# Side-chain replacements in a minibinder against a TIGR03086 family protein

The target was a TIGR03086 family metal-binding protein from Actinomycetes, possibly a single domain of it.

Target sequence: MSHVGLLERAITYTLGCLQAVTPDALSRPTPCHDWDLRTLLWHLIDSLTALREAAEDGHVSLDGDPVDPDDPITAARDRARDLLGAWTAQDGRPEVSVGGCPVTTEIVARAGALEVAVHGWDIARACDVPRPIPPALADELYPSALLLVSDADRPSRFAEALPPATPADRLLAYLGRR

Starting binder, 73 residues: SIIEEAREIYSEMEEIVEENGGGKISARFDIFYAVAILIRALNDDDDDDDDDEKLLEKLKELLDKFKDIYYGR

Co-folded model of the target and the binder:
Amino acid sequence: MSHVGLLERAITYTLGCLQAVTPDALSRPTPCHDWDLRTLLWHLIDSLTALREAAEDGHVSLDGDPVDPDDPITAARDRARDLLGAWTAQDGRPEVSVGGCPVTTEIVARAGALEVAVHGWDIARACDVPRPIPPALADELYPSALLLVSDADRPSRFAEALPPATPADRLLAYLGRR
Amino acid sequence: SIIEEAREIYSEMEEIVEENGGGKISARFDIFYAVAILIRALNDDDDDDDDDEKLLEKLKELLDKFKDIYYGR
């Protein structure tokens, strides 16, 4: 499956997760240590904004100020829809500049898809409305997770891996999520 | 290795956030970190130490900018 389709499917999954969010959930803890759901939504909004810059402008600035919207639920949904539109409309540029470093669009798509889908899962989990990552999507994301996370990233960035039960479970289990 | 040094730089960013009362590393830094790791891991040309040095230099520049954000340098 193409890398363009990978990020598209991750955004579509996370849009579904975002529909479960209500304002009273914003103070709930999330699987991301030290983050309540409001903080996670700010992080996701920043991710979605950066990925849209890649799609529209061909570069991602690392100097931008984070946006702190009054309504992060609406902002996250709007940013996800905006990114989906921009990503599907892009004209197949082979490279994007990230922080001044030229990289393939494939690598940006892999990094973005993992970030977007896993945090979509975290959001649904925090809202107590479980939404499994579709198995085909999880299988396509798993190789990227294996490359990005090492024992040196534990426990600071990721908890210890858990035993998996299904293909979707192996991705989340590797990231220390249940 | 260069990738281990990149991980140490990211860990220093996490410490700065924690020392300043908690908060968020910008997702833009997360994206660049993931990109740097994926470039190295997906590129089978392990003999090109010059590319590794350029990635590390860029990560150190980003750490300096991150310190400016929190410490006002």
């Amino acid at each position: 499956m193409s890398h363009v389709g990978l990020l598209e499917r991750a955004i579509t999954y996370t849009l579904g997760c975002l529909q479960a969010v209500t304002p009273d959930a914003l103070s709930r803890p999330t699987p991301c240590h030290d983050w309540d759901l409001r903080t996670l939504l700010w992080h996701l909004i920043d991710s979605l904004t950066a990925l849209r810059e890649a799609a529209e402008d061909g570069h991602v600035s690392l100097d931008g100020d984070p946006v702190d919207p009054d309504d992060p639920i609406t902002a996250a949904r709007d940013r996800a829809r905006d990114l989906l539109g921009a990503w599907t409309a892009q004209d197949g540029r082979p490279e994007v500049s990230v922080g001044g470093c030229p990289v393939t669009t494939e690598i940006v798509a892999r990094a973005g898809a993992l970030e977007v889908a896993v945090h979509g899962w975290d959001i649904a989990r925090a809202c107590d409305v479980p939404r499994p990552i579709p198995p085909a999507l999880a299988d396509e994301l798993y190789p990227s997770a294996l490359l990005l996370v090492s024992d040196a990233d534990r426990p600071s960035r990721f908890a210890e891996a858990l035993p998996p039960a299904t293909p979707a479970d192996r991705l989340l289990a590797y990231l220390g999520r249940r | 290795s260069i990738i281990e040094e990149a991980r140490e730089i990211y860990s220093e960013m996490e410490e700065i956030v924690e020392e300043n009362g908690g908060g968020k590393i910008s997702a833009r830094f997360d994206i660049f970190y993931a990109v740097a790791i994926l470039i190295r891991a997906l590129n089978d040309d392990d003999d090109d130490d010059d590319d590794d040095e350029k990635l590390l230099e860029k990560l150190k520049e980003l750490l300096d900018k991150f310190k400016d954000i929190y410490y006002g340098r």

The site combined a hydrophobic surface, including the target's Leu62, Val98, Ile107, Leu147 and Leu148, with acidic groups such as Asp46, Glu53 and Glu115. The binder's second helix lay across it, flanked by the first and third. All structures and binding effects described here were computed, and none was measured in a laboratory.

Each mutant was built on and compared with the best design so far, called the template. Replaced residues always belong to the binder.

## Leucine in place of Arg28, serine in place of Lys65

Arg28, in the second helix, formed salt bridges with the target's Asp46 and Glu53 and a hydrogen bond to its Ser61 backbone. Lys65, in the third, paired with the target's Asp63. With both replaced, contact with the target was predicted to weaken, and the starting design remained the template.

The mutant could not be placed reliably on the target. Removing two positive charges from an acidic patch was a plausible cause, although their separate effects were unknown.

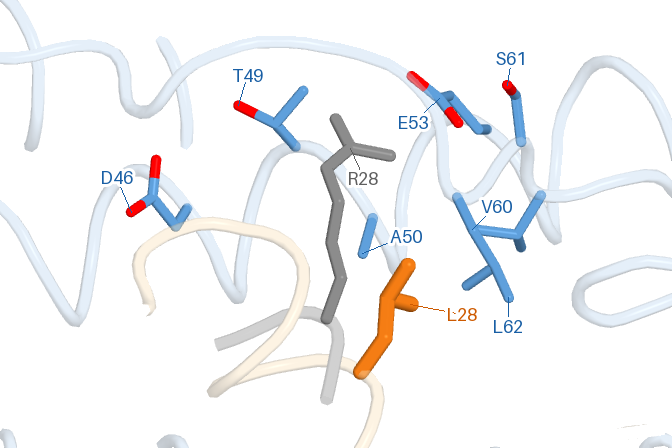
Leucine (orange) in place of Arg28 (gray), with target residues in blue, including Asp46, Glu53 and Ser61. Throughout, dashed lines are the polar contacts of just the one model drawn; the text counts only contacts that most of the models share.

## Leucine in place of Lys58

Lys58, in the third helix, rested against the target's Gly99 and Cys101 and hydrogen-bonded to the Gly99 backbone. Leucine strengthened predicted binding, and the mutant became the template.

Leu58 gave up the hydrogen bond and touched the target's Leu62 and Gly99. Elsewhere, the binder's Gly23 gained a backbone hydrogen bond to the target's Trp35. The benefit may have come from nonpolar packing or from these wider adjustments.

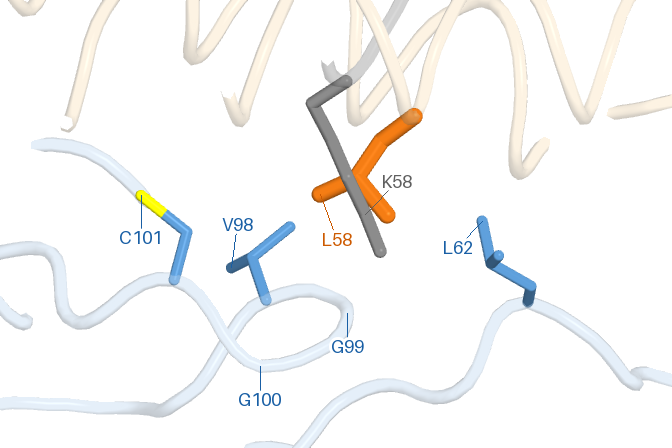
Leucine in place of Lys58, beside the target's Leu62, Gly99 and Cys101.

## Leucine in place of Ile31, glutamine in place of Ala34 and Ile39, isoleucine in place of Arg40

In the second helix, Ile31 touched the target's Leu51, Ala34 its Ala111 and Leu148, and Ile39 its Val103 and Ile107. Arg40 had no lasting contact. In terms of predicted binding, the set was an improvement, and all four replacements were carried forward.

Leu31 still met the target's Leu51, and Ile40 remained uninvolved. Gln34 hydrogen-bonded to the target's Glu115 and Gln39 to its Thr104 backbone, both retaining some packing. Glutamine can lay its methylene groups against a nonpolar surface while its amide reaches a polar partner, but no single replacement could be credited.

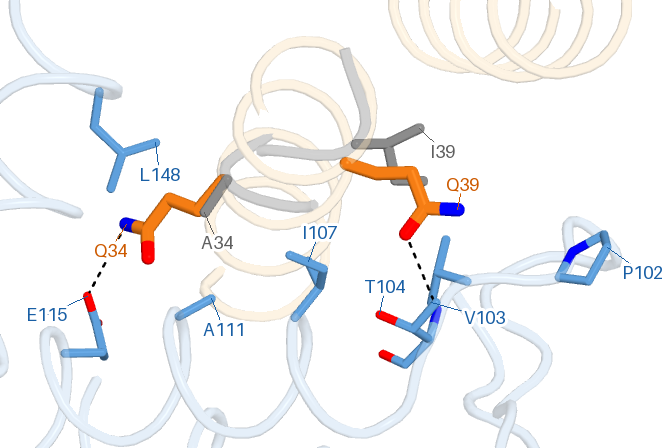
Glutamine in place of Ala34 and Ile39, with the target's Thr104, Ile107, Glu115 and Leu148.

## Valine in place of Gln39

Gln39 lay against the target's Val103 and Ile107 and bonded to its Thr104 backbone. Applied to this binder, valine was predicted to be neutral, and the template was retained.

Of those partners, Val39 kept only Ile107. The hydrogen bond therefore seemed dispensable, a reminder that such bonds must repay the cost of displacing water.

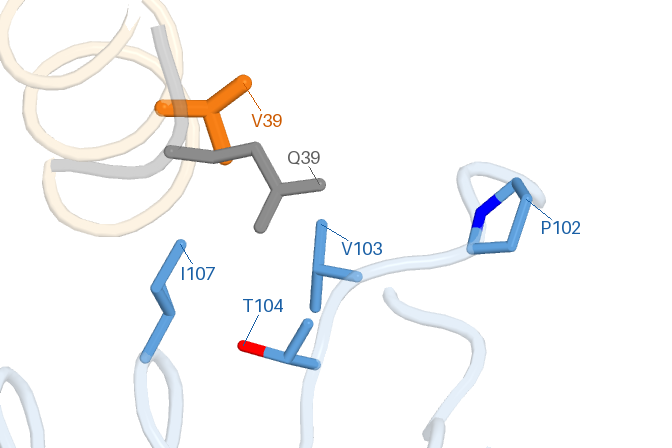
Valine in place of Gln39, near the target's Val103, Thr104 and Ile107.

## Serine in place of Arg7, isoleucine in place of Leu31 and Ala41, tyrosine in place of Phe32

Arg7, in the first helix, now hydrogen-bonded to the backbone of the target's Leu147. Leu31 touched the target's Leu51, Phe32 its Leu62 and Val98, and Ala41 its Leu147. With these replacements, modelled binding appeared diminished, and the mutant was set aside.

Ser7 only grazed the target, Ile31 lost steady contact, and Ile41 kept its partner. Tyr32 added hydrogen bonds to the target backbone from Val60 to Leu62. These evidently did not offset the other changes, though the responsible replacement was not identified.

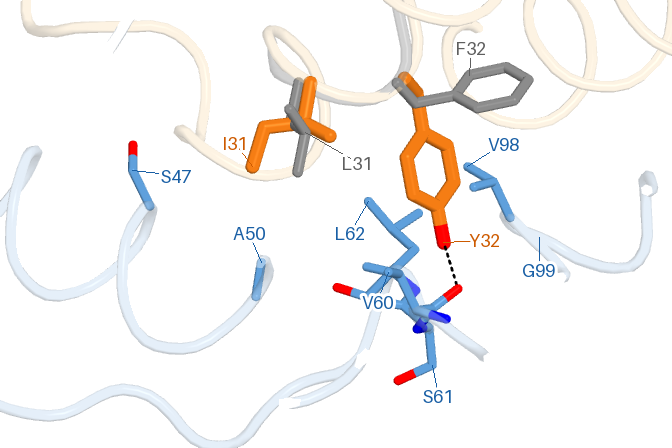
Tyrosine in place of Phe32 and isoleucine in place of Leu31, with the target's Val60, Ser61, Leu62 and Val98.

## Glutamine in place of Arg7, lysine in place of Arg28

Arg7 bonded to the target's Leu147 backbone, while Arg28 bridged its Asp46 and Glu53. With both replaced, predicted binding persisted essentially unchanged, as did the template.

Gln7 merely brushed the target's Ser150. Lys28 lost the bridge to Asp46 but preserved the one to Glu53 and the bond to the Ser61 backbone. A long, positive side chain seemed sufficient in this acidic patch.

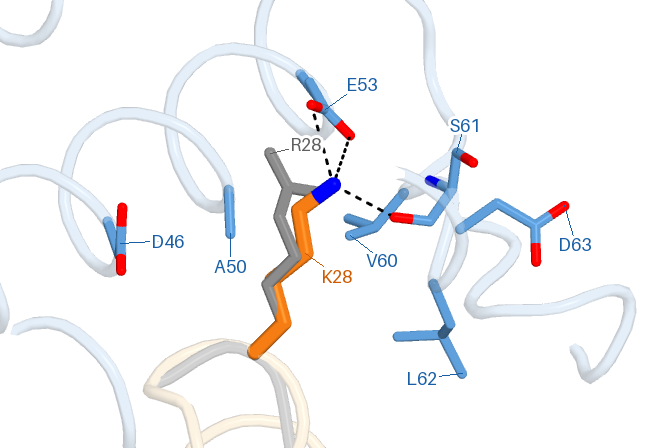
Lysine in place of Arg28, with the target's Asp46, Glu53 and Ser61.

## Glutamate in place of Asp30

Asp30, in the second helix, made only marginal contact with the target's His43. Glutamate left predicted binding about the same and was not adopted.

The longer side chain hydrogen-bonded to His43 but brought its negative charge near the target's Glu115, which lost its bond to the binder's Gln34. These effects may have cancelled.

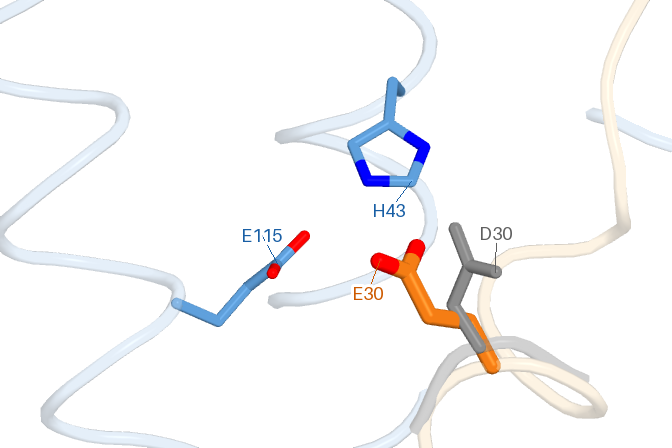
Glutamate in place of Asp30, with the target's His43 and Glu115.

## Glutamine in place of Arg7, alanine in place of Lys54

Arg7 reached the target's Leu147 backbone, whereas Lys54, in the third helix, had no stable partner. In computed binding, the pair was neither a gain nor a loss, and the template stood.

Gln7 skimmed the target's Ser150 and Asp153, and Ala54 made no steady contact. Again, the arginine's hydrogen bond appeared unnecessary.

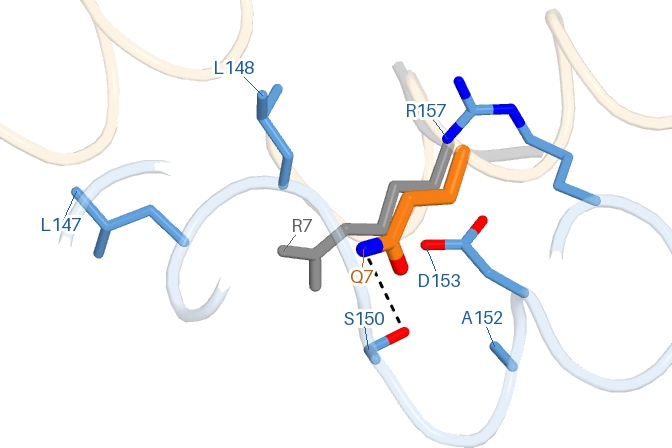
Glutamine in place of Arg7, near the target's Leu147, Ser150 and Asp153.

## Threonine in place of Asp30, tryptophan in place of Leu42

Asp30 grazed the target's His43, and Leu42, late in the second helix, lay against its Ile107 and Leu147. These replacements were predicted to be neutral and were not kept.

Thr30 remained marginal. Trp42 extended the packing to the target's Arg110 and Pro143, but the binder's Tyr10 and Glu14 lost the target's Arg157. There was apparently room for a large ring, without a net reward.

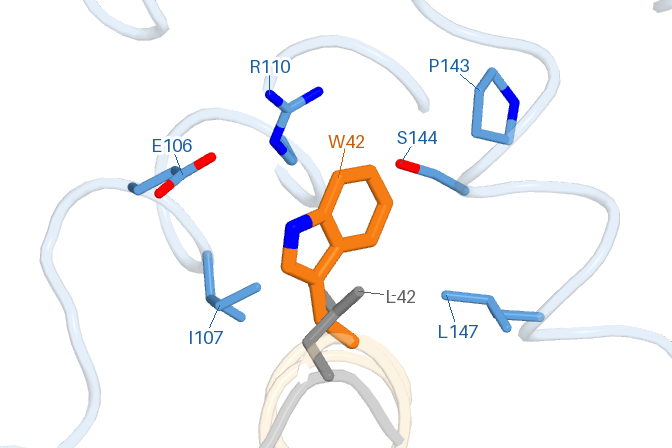
Tryptophan in place of Leu42, with the target's Ile107, Arg110, Pro143 and Leu147.

## Serine in place of Glu14, arginine in place of Leu38

Glu14, in the first helix, formed a salt bridge with the target's Arg157. Leu38, in the second, nestled among the target's Ile107, Arg110, Ala111, Ser144, Leu147 and Leu148. Modelled binding appeared reduced in this mutant, so the template was retained.

Ser14 lost contact. Arg38 hydrogen-bonded to Ser144 but no longer touched Arg110 or Leu148. A positive charge in a largely nonpolar pocket beside Arg110 was the likelier problem, since the Glu14 bridge had vanished in neutral mutants too.

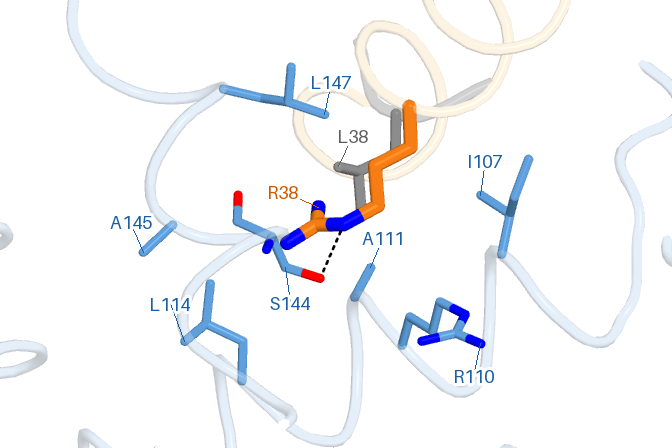
Arginine in place of Leu38, with the target's Ile107, Arg110, Ser144 and Leu147.

## Phenylalanine in place of Ile25, lysine in place of Phe32, histidine in place of Tyr33, valine in place of Leu38

Ile25, in a loop, brushed the target's His43. Phe32 touched the target's Leu62 and Val98, Tyr33 bonded to its Arg157, and Leu38 filled the pocket by its Ile107. With all four replaced, contact was predicted to weaken greatly, and the mutant was discarded.

No dependable binding arrangement emerged. Charging one hydrophobic anchor while shortening another could explain this, but the replacements were not separated.

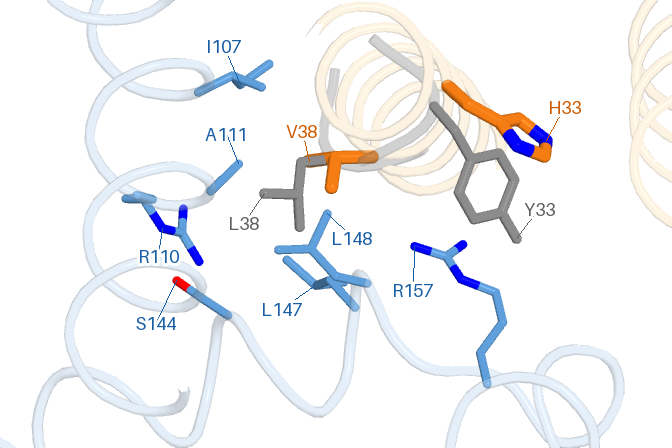
Valine in place of Leu38 and histidine in place of Tyr33, with the target's Ile107, Leu148 and Arg157.

## Glutamate in place of Leu38, asparagine in place of Leu58

Leu38 occupied the pocket by the target's Ile107, and Leu58 rested on its Gly99. The two replacements left predicted binding largely unchanged and were not carried forward.

Glu38 kept part of the packing, formed a salt bridge with the target's Arg110 and hydrogen-bonded to its Ser144. Asn58 bonded to the Gly99 backbone. The pocket thus seemed to tolerate a charge complementary to Arg110, although Asn58 may have masked a cost.

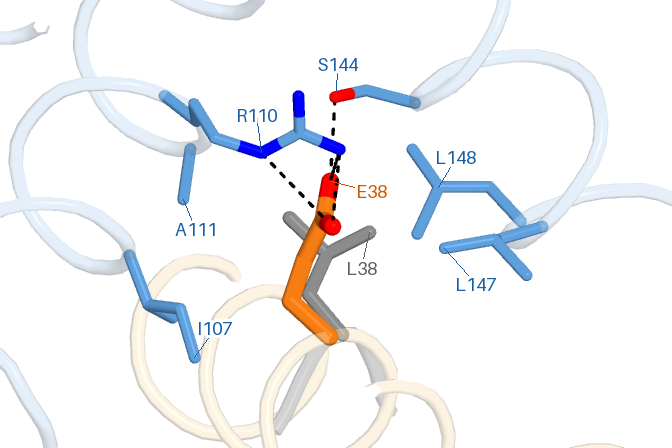
Glutamate in place of Leu38, with the target's Arg110, Ser144 and Leu147.

## Valine in place of Asp51, lysine in place of Leu58

In the third helix, Asp51 had no steady partner and Leu58 touched the target's Gly99. In terms of predicted binding, the pair was a step forward and became the template.

Val51 grazed the target's Pro102, and the restored Lys58 lay against its Gly99 and Cys101. Since leucine had earlier outperformed lysine, either Val51 contributed or the preference at position 58 depended on its surroundings. The contacts did not settle this.

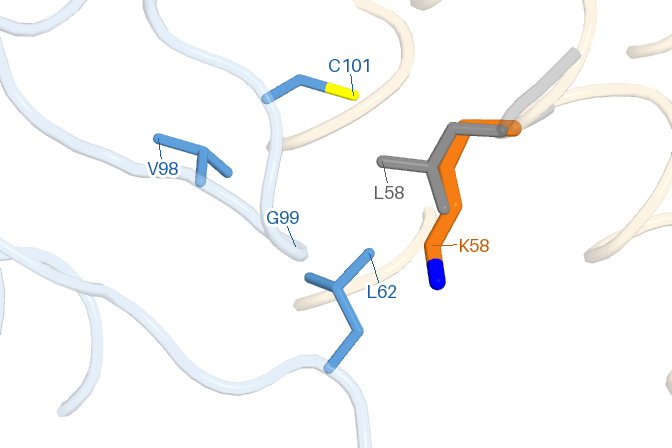
Lysine in place of Leu58, beside the target's Gly99 and Cys101.

## Glycine in place of Lys24, glutamate in place of Asp30

Lys24, in the loop before the second helix, touched the target's Trp35 and Thr39, while Asp30 grazed its His43. The replacements were predicted to be beneficial, and both entered the template.

Gly24 made little contact, but the binder's Gly23 regained a backbone hydrogen bond to Trp35. Glu30 again bonded to His43 while lying near the target's Glu115. Because Glu30 alone had been neutral in an earlier template, a more adaptable loop was a plausible explanation, though Gly24 was never tested alone.

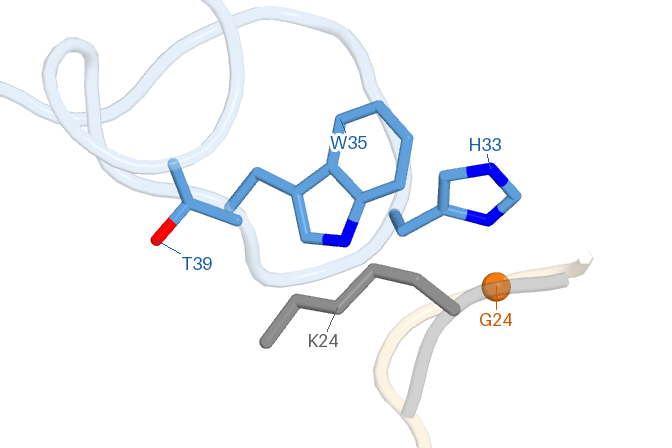
Glycine in place of Lys24, near the target's His33, Trp35 and Thr39.

## Aspartate in place of Arg7

Arg7 bonded to the target's Leu147 backbone and touched its Ser150. With aspartate there, modelled binding appeared diminished, and arginine was retained.

Asp7 scarcely reached Ser150. Glutamine had lost the same hydrogen bond without apparent penalty, so the likelier cause was the shorter side chain or its negative charge in the vicinity of the target's Asp153.

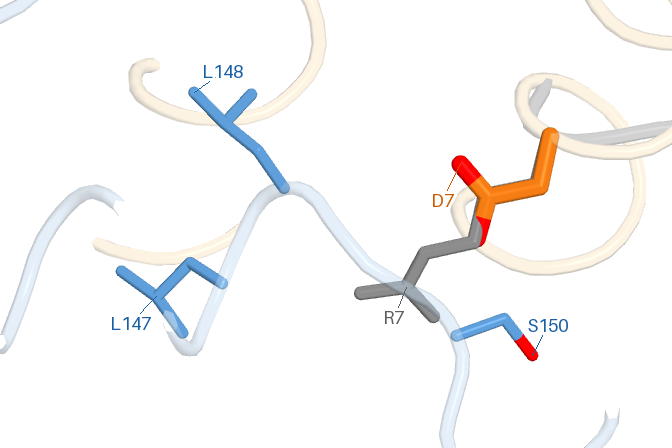
Aspartate in place of Arg7, with the target's Leu147, Leu148 and Ser150.

## The final design

The best design carried Gly24, Glu30, Leu31, Gln34, Gln39, Ile40 and Val51, with Lys58 restored. It was predicted to bind far better than the starting design, through a confidently modelled interface.

Final sequence: SIIEEAREIYSEMEEIVEENGGGGISARFELFYQVAILQIALNDDDDDDDVDEKLLEKLKELLDKFKDIYYGR

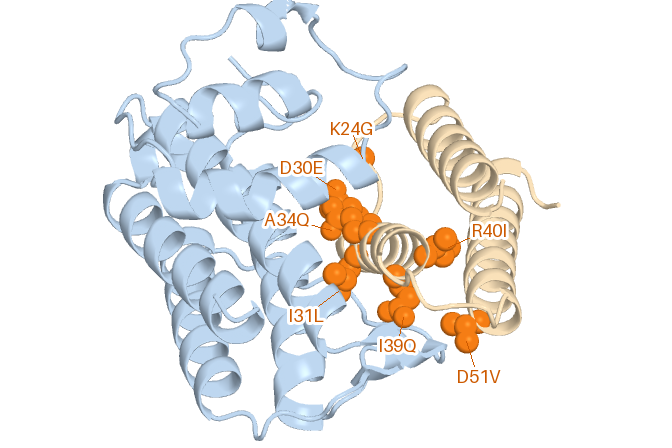
The final complex, with the target pale blue, the binder pale orange and side chains that differ from the start as orange spheres.

## What the target wanted from a binder

The predictions favored an interface carried by the second helix. Its hydrophobic core placed Leu31 against the target's Leu51, Phe32 against its Leu62 and Val98, and Val35, Leu38 and Leu42 around its Ile107. Position 28 suited a long, positive side chain facing the target's acidic patch.

Around this core, the favored combination included glutamine at binder position 34 and glycine at 24 with glutamate at 30. Position 39 accepted glutamine or valine, and position 58 had no fixed preference. Extra hydrogen bonds or bulk did not guarantee a predicted gain.

The clearest replacement to avoid was aspartate at position 7. On the evidence of combined replacements only, the predictions also disfavored removing the positive charges at 28 and 65, placing arginine or valine at 38, and placing lysine at 32.